Designing a minibinder against a Christensenella helix-turn-helix protein

The target was an HTH cro/C1-type domain-containing protein from Christensenella, or possibly a single domain of it. The site lay near its N-terminus, along a helix and the loops on either side. The binder was a minibinder of 94 residues. All structures and outcomes here were predictions, with no laboratory measurement behind them.

Target sequence: MVMKKFKLLRLKMYDQDITQEDIAQHIANVLNNTCSISHISDLFNGRSSWRMDEAYAVLDLLKVPHSELHKYFPKDGERSCFVQI

Starting binder sequence: GDDEEAVKAKLQNLYDRAVARVNKGISDKKLKRRLFMLAEALKIIYDAPDAPKIAKKFIKKLKKLLKKNKNDKDAQKVIKKLIKIWKEELKILQ

Structure prediction before any mutation:
Amino acid sequence: MVMKKFKLLRLKMYDQDITQEDIAQHIANVLNNTCSISHISDLFNGRSSWRMDEAYAVLDLLKVPHSELHKYFPKDGERSCFVQI
Amino acid sequence: GDDEEAVKAKLQNLYDRAVARVNKGISDKKLKRRLFMLAEALKIIYDAPDAPKIAKKFIKKLKKLLKKNKNDKDAQKVIKKLIKIWKEELKILQ
Repeated sequence: MVMKKFKLLRLKMYDQDITQEDIAQHIANVLNNTCSISHISDLFNGRSSWRMDEAYAVLDLLKVPHSELHKYFPKDGERSCFVQI
Repeated sequence: GDDEEAVKAKLQNLYDRAVARVNKGISDKKLKRRLFMLAEALKIIYDAPDAPKIAKKFIKKLKKLLKKNKNDKDAQKVIKKLIKIWKEELKILQ
């Protein structure tokens, strides 16, 4: 069984019926940028690091307080969960 | 060891049963996508923090979907089976 990164984040998305496509659209809207599905896939699989503004935008979409950031974006042996942390 | 392999086999069986039931029994694309997302959770929840509490939330979610689809006999059959599968998952998590 392959270990998935960001399990609590994924489970929260499944609870609320939110897809990675929804995440990409929300980030694009909030940050006034394009956000590709492949970029989101890279983030969820640990091939790229989450930026703090991206992570906070995701928490807003999921209605999770920013104070819970480390619960959903843990330092799980990843040195680069966040650019600024 | 042997206990870890037995748990992994049980988890794979639950996931395979859930996916098969959704594929066979659900034609509505929106409901099918929703139920697949809840089936995907079966694969990743077993070592997640607070897993038993989260599993109980998914069971409640499925019970709400059961009520919302009370007039759809095919959906009723599938959702009831998914609830049984999630209860088996919960036993493993506890």

The target helix offered a hydrophobic face made of L8, L11 and Y14, with basic K4 and K7 toward one end and acidic D15 and D17 toward the other. The starting binder covered that face with M37, I44, I45, P49, I54 and F58, and met the acidic end with R33, R34 and K61. Each mutant was made from the incumbent, meaning the best design so far, and compared with it.

The first mutant, K84D, was predicted to be tolerated, with no real change in affinity. Position 84 lay in binder helix 4, where neither lysine nor aspartate kept a steady hold on the target, which probably explained why reversing the charge mattered so little. The starting design remained the incumbent.

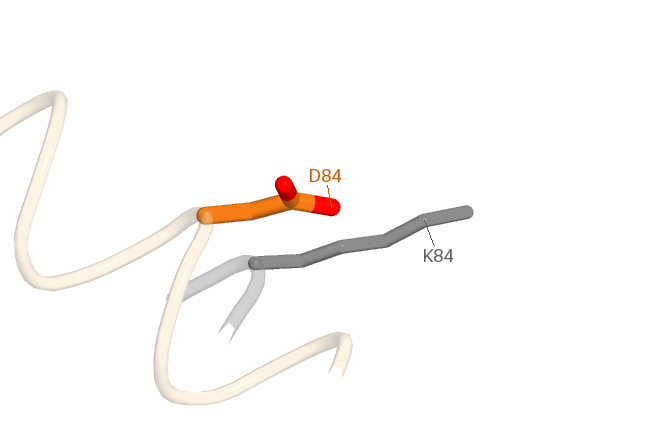
Binder edit K84D, with the old side chain gray and the new one orange; target residues, blue in close-ups, were too distant to be drawn. In every panel, a dashed line is a polar contact in that particular model; the description keeps to bonds found in a majority of the models.

F58R, in binder helix 3, gave a much poorer predicted binder. The phenylalanine had rested against target L11, Y14 and D15, whereas the arginine mutant could not be placed reliably on the target. Although D15 offered an opposite charge, a guanidinium group was probably a poor substitute for a nonpolar ring beside L11 and Y14. F58 stayed.

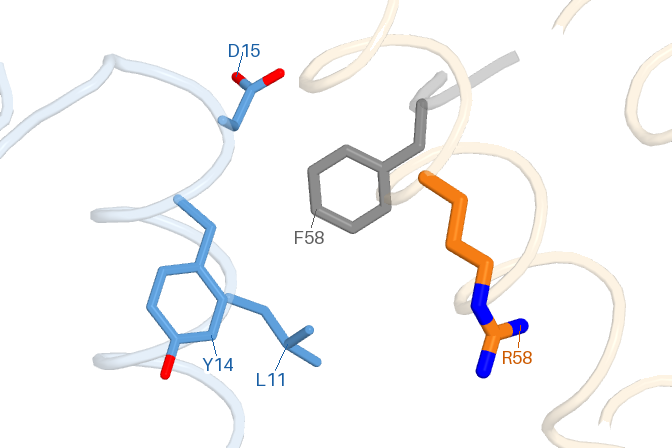
F58R laid onto the earlier design's pose, with target L11, Y14 and D15.

The paired helix 2 edits M37R and A41L were predicted to weaken binding greatly. Binder M37 had lain across target Y14, D17, I18 and T19, while A41 only grazed L11 and Y14. No dependable bound arrangement emerged, and the pair was dropped. Either the new charge at 37 or the extra bulk at 41 could have been responsible, and this mutant could not separate them.

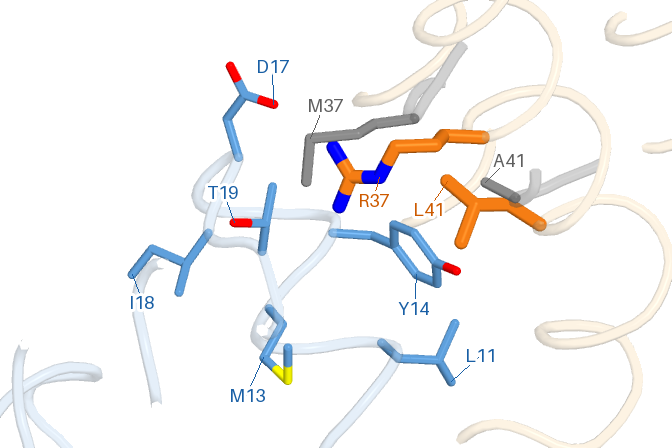
M37R and A41L near target L11, Y14, D17, I18 and T19.

With R33K, also in helix 2, predicted affinity decreased. The arginine had formed a salt bridge with target D17, and with lysine the binder's placement became uncertain. Since the positive charge was conserved, arginine's longer reach or its ability to offer paired hydrogen bonds to a carboxylate seemed to matter. The incumbent kept R33.

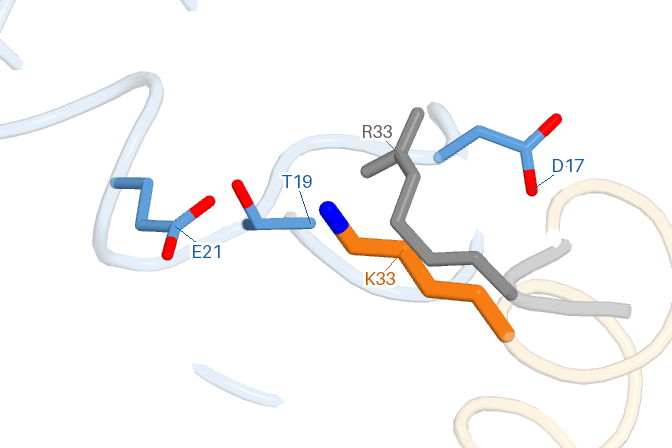
R33K beside target D17, T19 and E21.

At the neighboring position, R34N was predicted to be severely damaging. Binder R34 had hydrogen bonded to the backbone of target Y14 and D15 and leaned on D17. Backbone carbonyls at the end of a helix suit a positively charged donor, and the short, neutral asparagine probably could not fill that role. The mutant had no trustworthy binding geometry and was discarded.

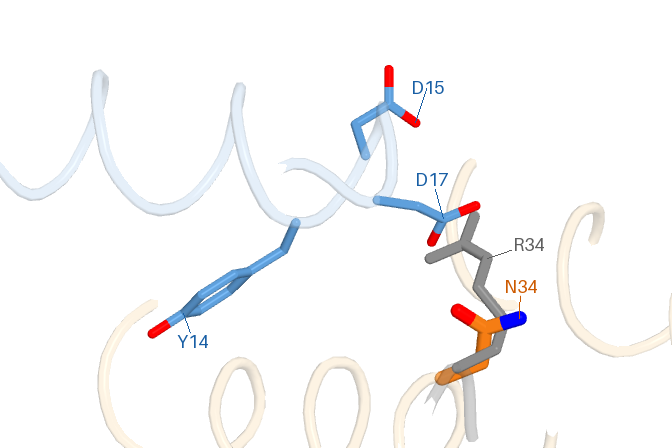
R34N with target Y14, D15 and D17.

I44V in helix 2 and I54F in helix 3 together produced a better predicted binder. Valine kept the isoleucine's contacts with target K4, R10, L11 and Y14 and added K7. Phenylalanine extended the reach of position 54 from target L11 to L8 as well, and binder A48 settled against target K7. A smaller residue beside a larger one may have fitted the hydrophobic face more closely, but neither edit could be credited alone. Both entered the new incumbent.

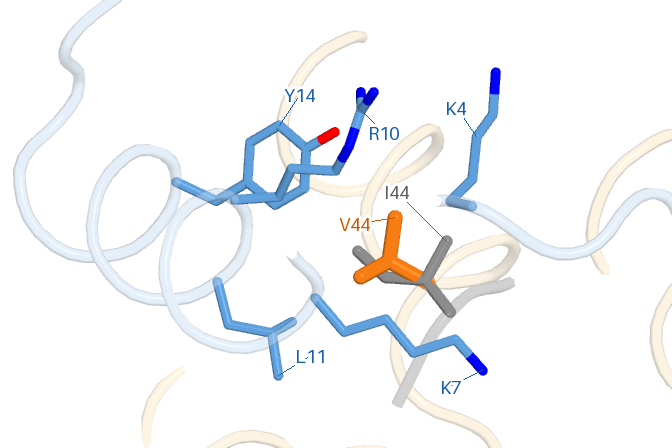
I44V among target K4, K7, R10, L11 and Y14.

E40D left predicted affinity essentially unchanged. Both acids lay against target Y14 from helix 2, so this contact apparently did not need glutamate's extra methylene. Elsewhere, binder F54 gained contact with target K12 and D15, while binder M37 lost touch with target I18. The edit was not carried forward.

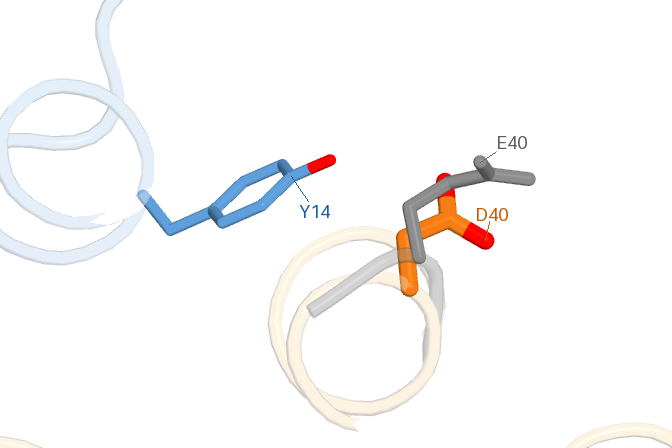
E40D next to target Y14.

Combining E40Y with the reversion V44I was predicted to weaken binding. Tyrosine touched target Y14, as glutamate had, while the restored isoleucine lacked valine's contact with target K7. Binder L11 also parted from target M1. Both edits enlarged side chains on helix 2 and may have disturbed its seating, although their separate effects were unresolved. E40 and V44 were retained.

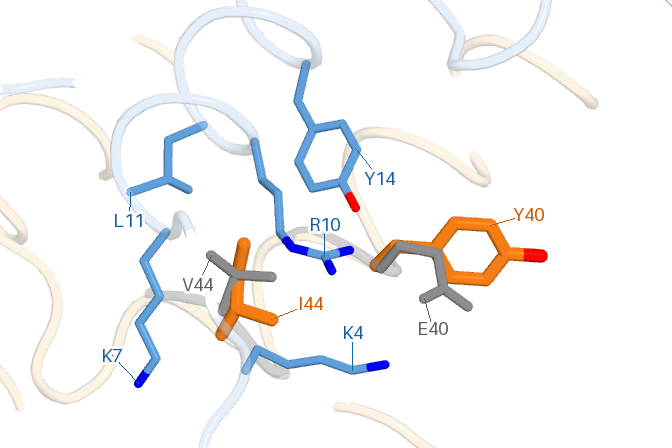
V44I and E40Y with target K4, K7, R10, L11 and Y14.

Predicted affinity decreased sharply with R33Y. The neutral ring could not reproduce arginine's salt bridge to target D17, and the mutant had no well-defined position on the target. Taken with R33K, this suggested that both the charge and the shape of arginine counted here. The incumbent stood.

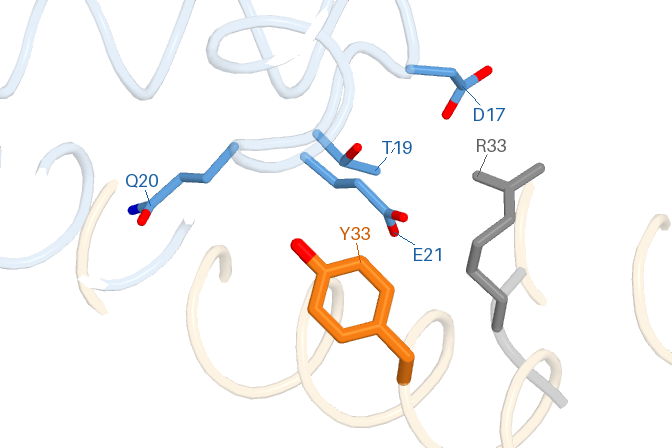
R33Y near target D17, T19, Q20 and E21.

M37R, this time alone, was predicted to be advantageous. Arginine preserved methionine's packing against target Y14 and T19, and turned simple contacts with D17 and I18 into a salt bridge and a backbone hydrogen bond, respectively. Its aliphatic stem apparently did methionine's job while its tip engaged the polar loop. Binder D50 also gained a salt bridge to target K71, and the mutant became the incumbent. This cast suspicion on A41L in the earlier pair, though that pair had been tested without V44 and F54.

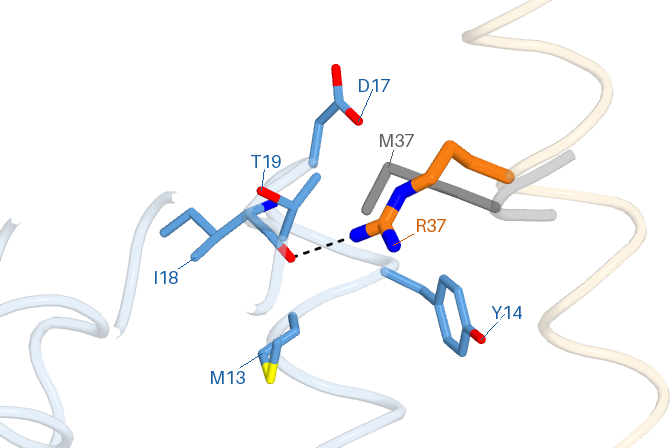
M37R with target M13, Y14, D17, I18 and T19.

The mutant carrying Q12I and R37K was a far poorer predicted binder. In helix 1, glutamine had rested on target M1, which isoleucine scarcely reached. Lysine at 37 kept the salt bridge with target D17 but gave up the packing on Y14 and T19 and the hydrogen bond to I18. Either set of losses might have contributed, and neither edit was kept.

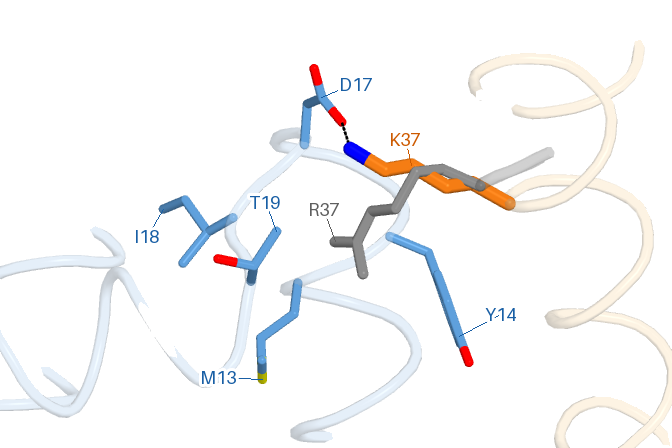
R37K, from the mutant also carrying Q12I, with target Y14, D17, I18 and T19.

A48H, in the loop between binder helices 2 and 3, was predicted to be damaging. Alanine had nestled against target K7 and L11. Histidine touched target L8 instead, and binder P49 lost its own contact with L8. The ring was probably too large for the alanine's niche and shifted the loop, so A48 remained.

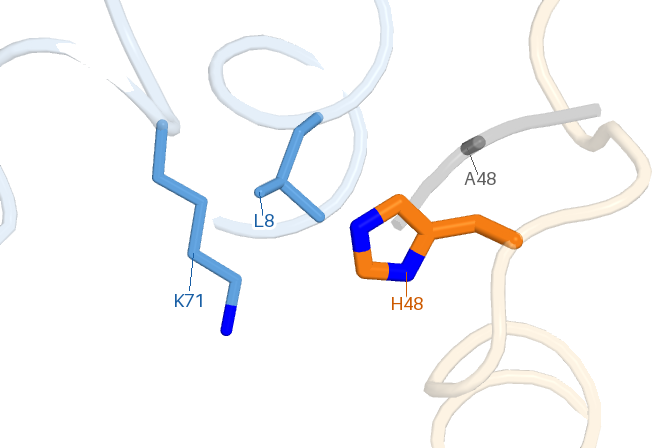
A48H with target L8 and K71, the old binder laid onto the new pose.

R37K by itself caused a large decrease in predicted affinity. Lysine only brushed target Y14 and T19, and made neither of arginine's polar bonds to D17 and I18. Binder K61 meanwhile switched its salt bridge from target D15 to D17. The edit thus did not need Q12I to do harm, and positive charge alone appeared insufficient at 37. Arginine was retained.

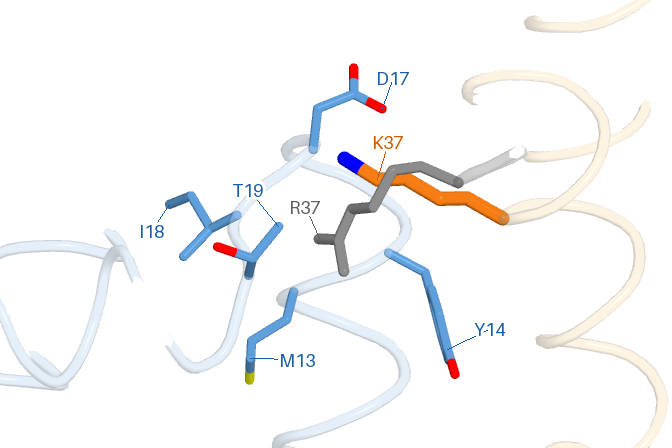
R37K alone, beside target M13, Y14, D17, I18 and T19.

In helix 3, K57L was predicted to be tolerated, with no clear gain or loss. The incumbent's lysine had formed a salt bridge with target D15, which leucine hardly contacted. That bridge may have been dispensable because binder K61 also paired with D15, or because a new backbone hydrogen bond between binder Y46 and target K7 compensated. The incumbent did not change.

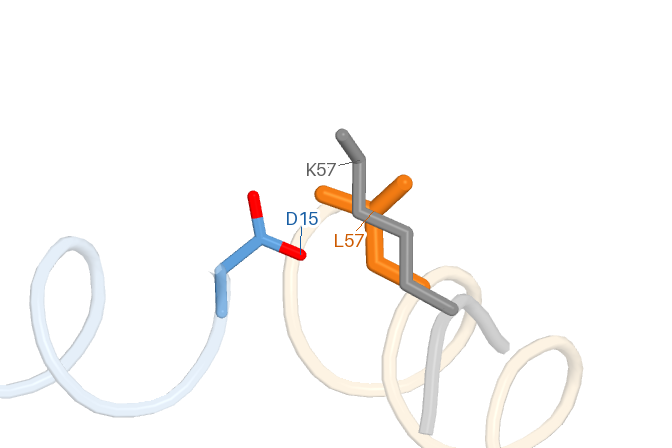
K57L next to target D15.

R37I was predicted to weaken binding substantially and was set aside. Isoleucine still touched target Y14, but the links to D17, I18 and T19 disappeared, as did the salt bridges from binder D50 and K61 to target K71 and D15. A short, branched side chain probably could not stretch to the target loop as both methionine and arginine had.

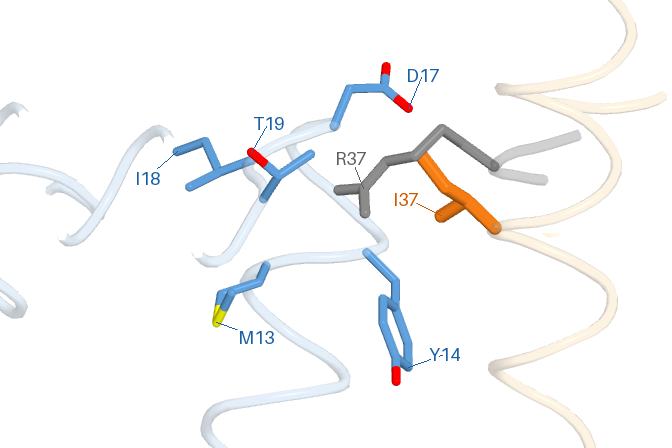
R37I with target M13, Y14, D17, I18 and T19.

E40Y as a single edit made a poorer predicted binder. Tyrosine kept the contact with target Y14 and added packing and a hydrogen bond to K4, so its own contacts did not explain the result. One possible cost lay nearby, where binder R37 lost its salt bridge to target D17, although binder R34 gained one. Glutamate stayed at 40.

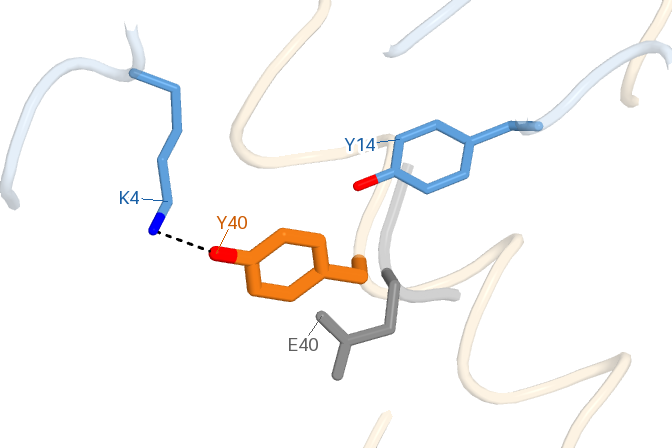
E40Y with target K4 and Y14.

With K8E, in binder helix 1, predicted affinity increased. Lysine had made no lasting contact, whereas glutamate lay against target M1 and M3. Elsewhere, binder R34 gained a salt bridge to target D17, E40 a hydrogen bond to Y14, and Y46 a backbone hydrogen bond to K7, while binder L11 and D47 let go of target M1 and K7, respectively. An acid may have suited the target's lysine-rich N-terminal stretch better than another base, though E8 formed no salt bridge itself. This mutant became the incumbent.

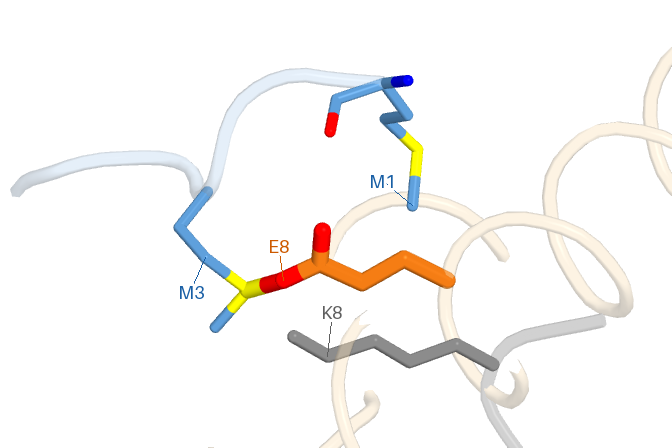
K8E beside target M1 and M3.

The best design overall carried K8E, M37R, I44V and I54F. It was a far better predicted binder than the starting design, and its interface was modelled with confidence.

Final binder sequence: GDDEEAVEAKLQNLYDRAVARVNKGISDKKLKRRLFRLAEALKVIYDAPDAPKFAKKFIKKLKKLLKKNKNDKDAQKVIKKLIKIWKEELKILQ

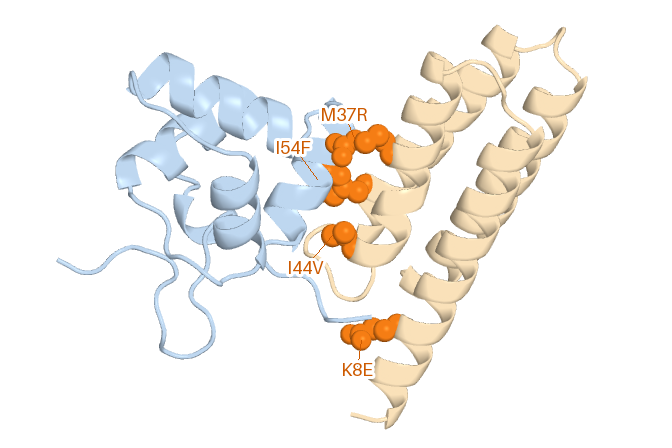
The final complex, with the target pale blue, the binder pale orange and the side chains that differed from the start as orange spheres.

At the acidic end of the site, the predictions favored arginines at binder positions 33, 34 and 37, gathered around target D17, with K61 facing D15. Over the hydrophobic face of target L8, L11 and Y14, they favored phenylalanine at binder position 58, the pairing of V44 with F54, and a small residue at 48. Near the target's N-terminus, they preferred glutamate to lysine at binder position 8. Either acid served at 40, and positions 57 and 84 accepted the edits tried.

The predictions argued against replacing those arginines, even with lysine at 33 or 37, against putting arginine into the hydrophobic contact at 58, and against bulky rings at 40 or 48. Extra bulk at 41 was also suspect. The favored binder combined a closely fitted nonpolar center with long arginine side chains reaching the target's acidic loop.